Scientist: The starting design is a 64-residue minibinder against a bacterial HSP20 family protein.
The target sequence is MNYIKIRFGSGFDHSRSCGRSVSDMFGSVNPMFSLGQRRWNPPMDIYETEDEIIILAEIAGVEKENLEIEISHKAIRIHGTRNCNIAMENTTYRLAEIFYGCFERVLFLPTTIDTEKVNASYSNGFLEIHLSKQNHTGIHKVEIQSD
The binder starts as SNYDRLDPTAKMMLIRAIAYDARGAKSKAEVRAVVREFNKENGLGFSQADVDRITDEVWDALQQ

Computed backbone of the complex, before any changes:
């Protein structure tokens, strides 16, 4: 079952990119908090094993339907939106350190991946993506191969 | 531009990935060909101006 929208082999869809604009900077009630509420960069790690690339992204509070992953041979784009569920119209901030709004990161991978062998899970606020390496790094100098 | 949308870390990762692919290149023209192929293979939507800028950065990285 696919819990997260994943696209392969197509060009990245930038129509929903987190663009920075003048209105984003001036459209908030509090400029300091508006920058964090309009765009944010989730922390991410990239791990490499012999057979896989593993990406771990800390994106707690992002709903699966607001999360998209686009994957190609050496690049991955992770994007989505984190919404604050607190109604603001009778609310006073006393401390505001959590960033909300859209995020987008493009990661370039140290090796070519097999786009048909991708596994993603989202649990406990972490997105975990397992990407199998394409099995060509050894470059088979095969004299003769019969199928 | 799609290159300008990348954060500084992503730009660094891009330049390193392409530099590795282009490590045997003997000219900027050969680097540009690698950049164009990388752009196409990964569907990154870089413009010609983006490709030229990336080419210069990769070429500079290869000369260090």
């Amino acid at each position: 079952m696919n819990y997260i929208k994943i696209r392969f082999g197509s060009g990245f869809d930038h129509s929903r990119s987190c663009g920075r604009s003048v209105s984003d900077m001036f459209g908030s009630v509090n400029p300091m908090f508006s920058l964090g509420q309009r765009r944010w960069n989730p922390p991410m790690d990239i791990y490499e094993t012999e057979d896989e690339i593993i990406i771990l992204a800390e994106i707690a509070g992002v709903e699966k339907e607001n999360l998209e992953i686009e994957i190609s041979h050496k690049a991955i784009r992770i994007h989505g939106t984190r919404n604050c569920n607190i109604a603001m119209e009778n609310t006073t901030y006393r401390l505001a350190e959590i960033f909300y709004g859209c995020f987008e990161r493009v990661l370039f991978l140290p090796t070519t991946i097999d786009t048909e062998k991708v596994n993603a899970s989202y649990s406990n606020g972490f997105l975990e993506i397992h990407l199998s390496k394409q099995n060509h790094t050894g470059i088979h100098k095969v004299e003769i191969q019969s199928d | 531009s799609n290159y300008d949308r990348l954060d500084p870390t992503a730009k660094m990762m891009l330049i390193r990935a392409i530099a590795y692919d282009a490590r045997g290149a003997k000219s900027k023209a050969e680097v540009r060909a690698v950049v164009r192929e990388f752009n196409k293979e990964n569907g990154l939507g870089f413009s010609q101006a983006d490709v030229d800028r990336i080419t210069d950065e990769v070429w500079d990285a290869l000369q260090q």
How does it sit?

Colleague: All structures and binding outcomes here are computed, not measured. The binder's Leu6, Met13, Leu14, Phe38 and Leu44 gather around Phe108, on a target strand. Its Asp7 and Asp21 form salt bridges with target Arg105 and Lys74, respectively, and its Asn42 hydrogen-bonds to the target loop from Ser72 to Lys74. Binder Asn2, Arg5 and Gly43 meet a loop near the target's N-terminus.

Scientist: Does the binder bind the target better with L14V?

Colleague: No, it is predicted to bind far worse. Leu14, in the binder's first helix, rests against target Phe108, and with valine there is no reliable pose. Valine is still hydrophobic, but it is shorter and less suited to a helix, so it may fail to reach the ring. The starting sequence remains the working design.

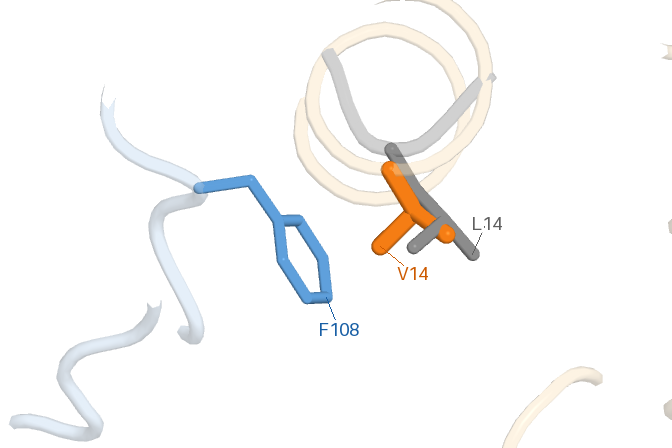
L14V on the earlier pose beside target Phe108, with the old side chain gray, the new one orange and target residues blue. Each close-up shows one of several predicted models, with close polar atoms joined by dashes; the text goes by what most predictions agree on, which may be fewer bonds.

Scientist: Could you say whether the binder attaches better after L44V?

Colleague: Yes, it is predicted to attach better, and this becomes the working design. In a binder loop, Leu44 touches target Phe12 and Phe108, while valine keeps only Phe108. The pose shifts, and the backbones of binder Lys40 and Glu41 gain hydrogen bonds to target Asn2. The smaller side chain may let the loop settle more favorably.

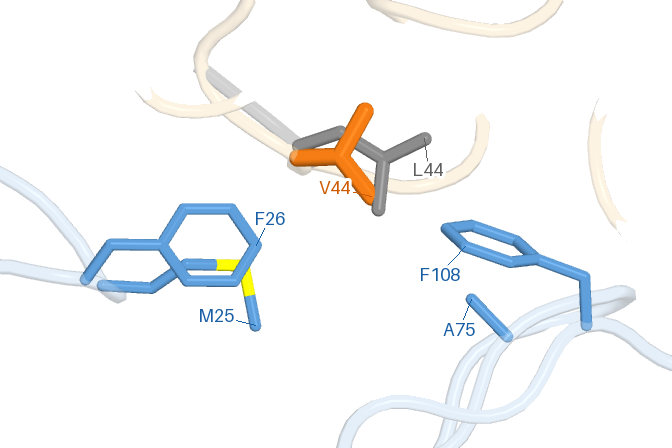
L44V, with the old binder laid onto the new pose, near target Met25, Phe26, Ala75 and Phe108.

Scientist: Any binding benefit from D21P?

Colleague: None. It's a large predicted liability. Asp21, in the binder's first helix, pairs with target Lys74, and the variant cannot be placed with confidence. Proline removes the negative charge and lacks the backbone hydrogen that a helix uses to hold itself together. Either could be responsible.

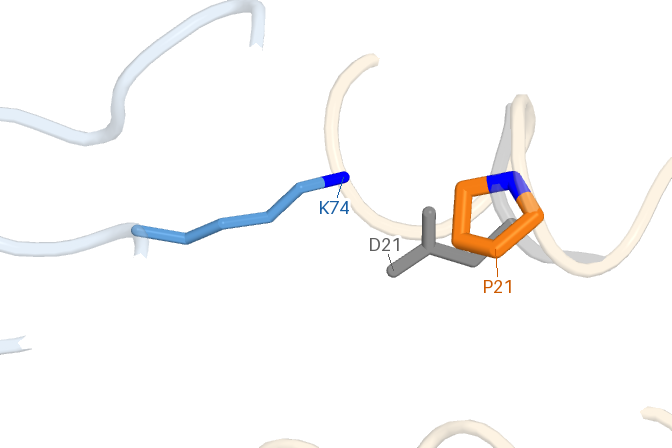
D21P on the earlier pose, beside target Lys74.

Scientist: Would you keep the M13K variant or drop it?

Colleague: Drop it; predicted binding suffers badly. In the working design, Met13 reaches from the first helix to target Ile46, Leu107 and Phe108. No dependable pose emerges with lysine. Although similarly long and flexible, it carries a charge that is probably costly to bury among those nonpolar groups.

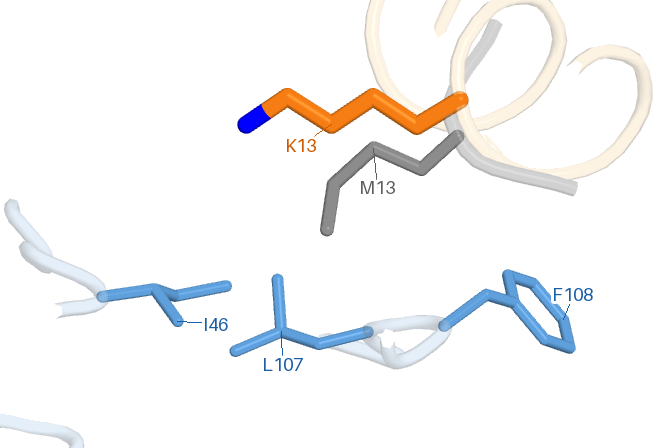
M13K on the earlier pose, with target Ile46, Leu107 and Phe108.

Scientist: Does the binder do better with D21N?

Colleague: No, far worse in the prediction, with no trustworthy pose. Asparagine is about the size of aspartate and can hydrogen-bond, but being neutral it cannot form the salt bridge to target Lys74. Since it should disturb the helix much less than proline, this suggests that the charge itself matters.

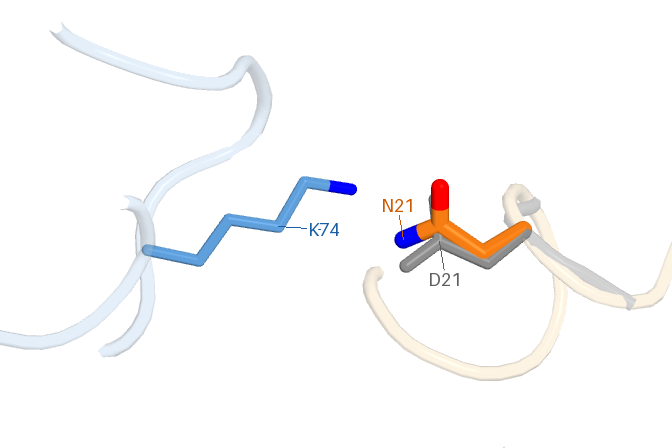
D21N on the earlier pose, beside target Lys74.

Scientist: After F38D, does the binder attach better than before?

Colleague: No, it is expected to attach much less well. Phe38, in the binder's second helix, lies against target Lys74 and Phe108, and aspartate leaves the placement uncertain. An acid near a lysine might look attractive, but this position seems to need a broad nonpolar surface.

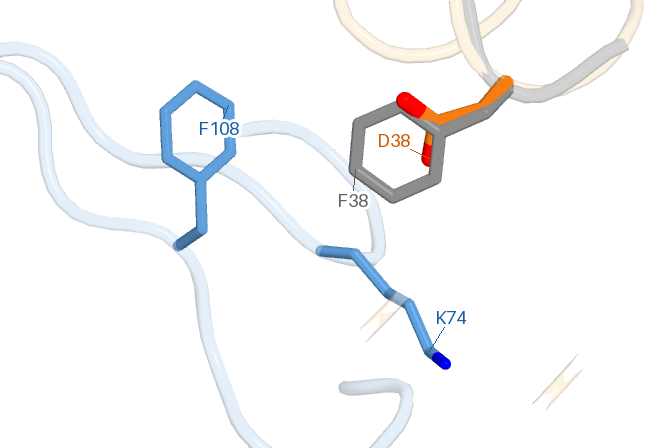
F38D on the earlier pose, with target Lys74 and Phe108.

Scientist: Is there any benefit from R5L?

Colleague: None. It's a predicted liability. In the working design, Arg5 of the binder's opening loop touches target Phe26 and forms a salt bridge with Glu104. Leucine finds no lasting contact, the pose moves, and binder Lys40 and Glu41 lose their hydrogen bonds to target Asn2. Losing the charge pair plausibly loosens this end.

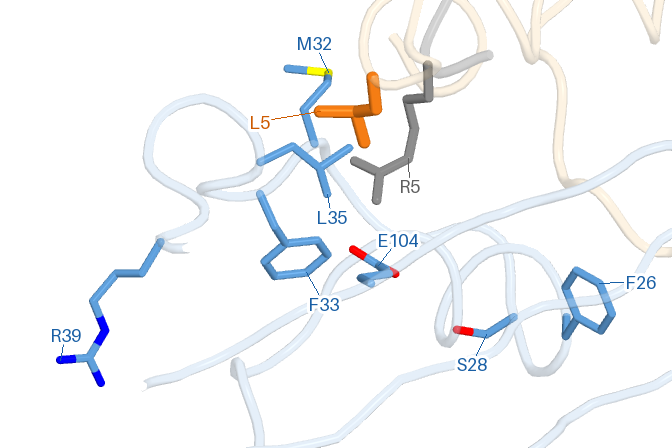
R5L with target Phe26, Arg39, Glu104 and nearby residues.

Scientist: Would you keep or drop A10S?

Colleague: Keep it; modelled binding improves greatly. Ala10, in the binder's first helix, only grazes target Val106 and Phe108, whereas serine hydrogen-bonds to the Val106 backbone. Its small hydroxyl seems well suited to a polar backbone group on that strand. The pose also shifts: binder Gly43 and Val44 gain backbone hydrogen bonds to target Phe12 and His14, respectively, while those to target Asn2 disappear. The working design now carries L44V and A10S.

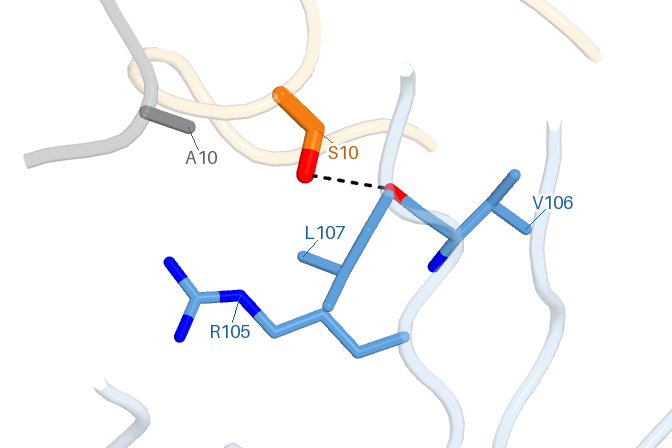
A10S with target Arg105, Val106 and Leu107.

Scientist: Does R5D make it bind better?

Colleague: No, computed binding is far worse. Binder Arg5 now hydrogen-bonds to the backbone of target Cys18 and pairs with Glu104, though it lies near the target's positive Arg39. Aspartate gives no convincing pose. Any attraction to Arg39 is apparently outweighed by lost reach and by repulsion from Glu104.

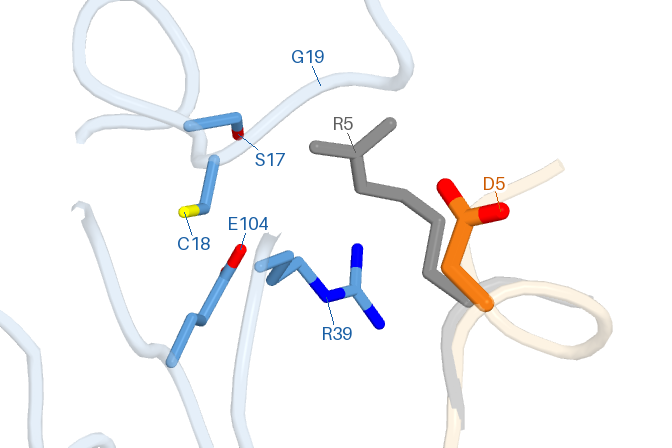
R5D on the earlier pose, with target Ser17, Cys18, Gly19, Arg39 and Glu104.

Scientist: Could you say whether it attaches better after N42I?

Colleague: No, predicted attachment is much weaker. Asn42, in the binder's second helix, hydrogen-bonds to target Ser72 and the backbones of His73 and Lys74. Isoleucine touches target Ala75 and Phe108, but hydrogen-bonds only through its own backbone, to Ser72. Elsewhere, binder Phe38 loses target Phe108, while binder Glu41 gains a salt bridge to Lys74 and binder Val44 meets Phe12. Those gains apparently cannot replace the amide's fit to the target loop.

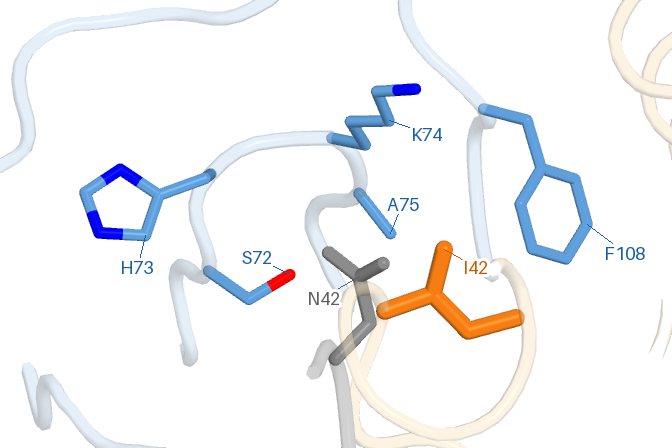
N42I with target Ser72, His73, Lys74, Ala75 and Phe108.

Scientist: Any binding benefit from E57I?

Colleague: No predicted benefit, and no harm. Position 57 is in the binder's third helix, where neither glutamate nor isoleucine keeps in contact with the target. That probably explains why so large a chemical change matters so little. The mutation is not carried forward.

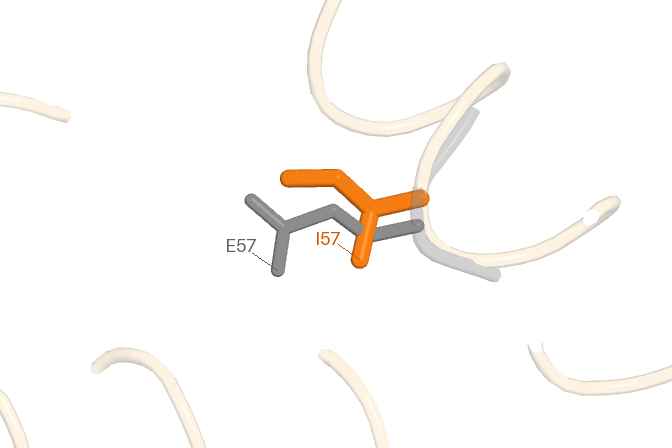
E57I, with no target residue close enough to draw.

Scientist: Would you keep the G43F variant?

Colleague: Either way; predicted binding hardly shifts. Gly43, in a binder loop, makes a backbone-to-backbone hydrogen bond with target Phe12. In an altered pose, phenylalanine instead lies against target Tyr3, Glu70 to Ser72, and Ala75 to Arg77, and binder Val44 loses its bond to target His14. The new packing may just offset the lost hydrogen bonds. The working design retains glycine.

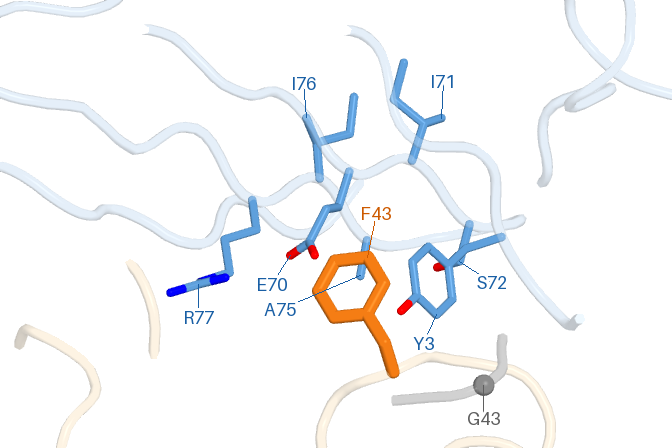
G43F with target Tyr3, Glu70, Ile71, Ser72, Ala75, Ile76 and Arg77.

Scientist: Is binding better with F38M?

Colleague: No, it is modelled as far worse. Binder Phe38 presses against target Lys74 and Phe108, but methionine only brushes Phe108. Binder Asn42 gains a hydrogen bond to the target's Ala75 backbone without making up the difference. Taken with F38D, this suggests that the ring's bulk and flat shape matter as well as its hydrophobicity.

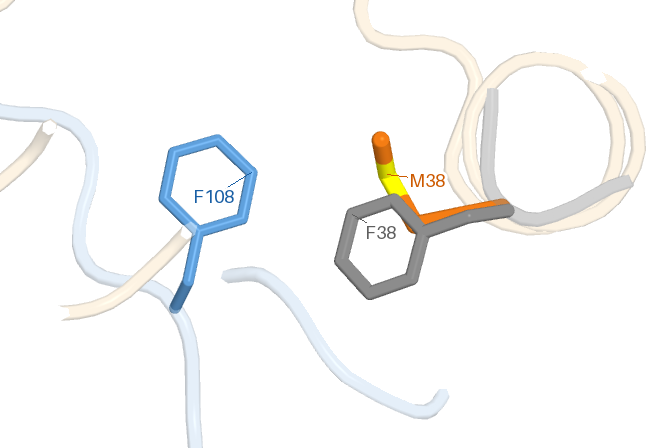
F38M, with the old binder laid onto the new pose, beside target Phe108.

Scientist: Does it attach better after G43V?

Colleague: No, it is predicted to attach far less well. In place of glycine's backbone bond to target Phe12, valine touches target Glu70 and Arg77. The binder shifts, and its Asn42 loses both its hold on target Ser72 and its bond to the Lys74 backbone. Size alone cannot explain this, since phenylalanine is tolerated. Valine's branching next to the backbone may strain the loop while offering less packing in return.

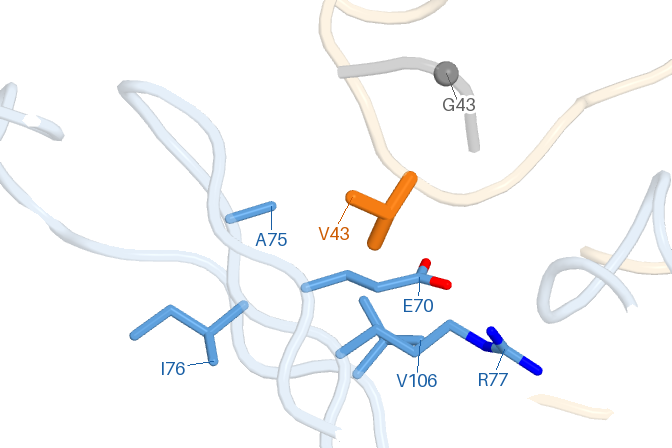
G43V, with the old binder laid onto the new pose, near target Glu70, Ala75, Ile76, Arg77 and Val106.

Scientist: Any gain from M13F?

Colleague: None. It's a serious liability in the prediction. Binder Met13 contacts target Ile46, Leu107 and Phe108, while phenylalanine reaches only Phe108. The pose changes, and binder Gly43 and Val44 lose their hydrogen bonds to target Phe12 and His14. With lysine also faring poorly, the site seems to need a chain that is both nonpolar and flexible.

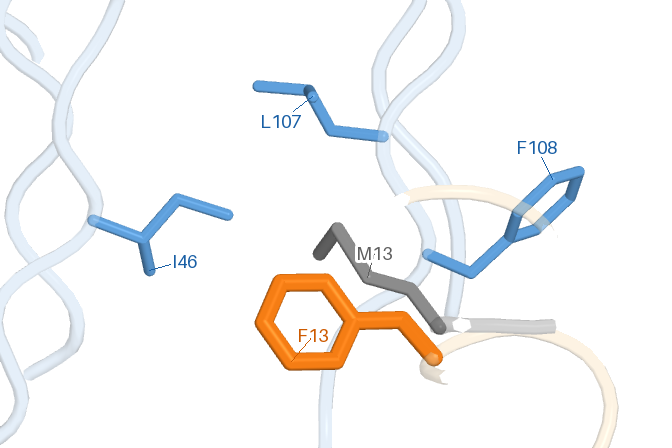
M13F with target Ile46, Leu107 and Phe108.

Scientist: Would you keep N42L or drop it?

Colleague: Drop it; expected binding falls sharply, and no reliable pose is found. Leucine resembles asparagine in outline, but its side chain cannot hydrogen-bond to target Ser72 or the His73 and Lys74 backbones. As with isoleucine, the missing amide is the likely cause.

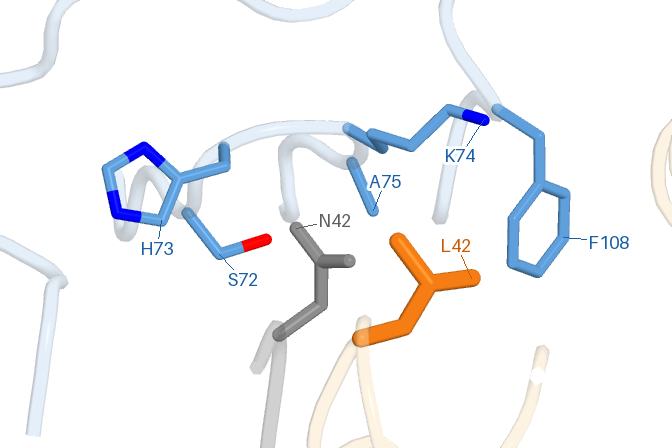
N42L with target Ser72, His73, Lys74, Ala75 and Phe108.

Scientist: Which design comes out best overall?

Colleague: The one carrying A10S and L44V. It is predicted to bind far better than the start, with a confidently modelled interface.
Its sequence is SNYDRLDPTSKMMLIRAIAYDARGAKSKAEVRAVVREFNKENGVGFSQADVDRITDEVWDALQQ

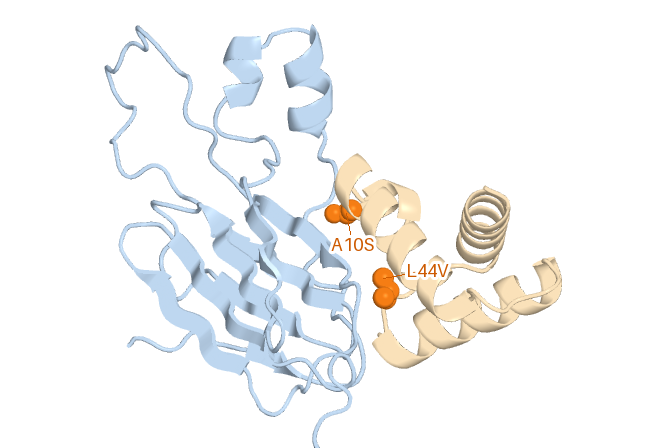
The whole final complex, with the target pale blue, the binder pale orange and the side chains changed by A10S and L44V as orange spheres.

Scientist: So what does this target want from a binder?

Colleague: The predictions favor a closely fitted nonpolar cluster around target Phe108, made of binder Leu6, Met13, Leu14, Phe38 and Val44. Shape appears to matter throughout: flexible methionine at 13, leucine's reach at 14, an aromatic ring at 38 and the smaller valine at 44.

Around that cluster, they favor specific polar partners: the binder's Ser10 hydroxyl for the target's Val106 backbone, its Asn42 amide for the Ser72 to Lys74 loop, its negative Asp21 for Lys74 and its positive Arg5 for Glu104. Binder Asp7 also pairs with target Arg105, though no variant tests it or Leu6.

They argue against putting charge in the cluster, removing the charges at binder positions 5 and 21, or replacing the amide at 42 with a hydrocarbon. At binder position 43, they accept glycine or phenylalanine and strongly disfavor valine.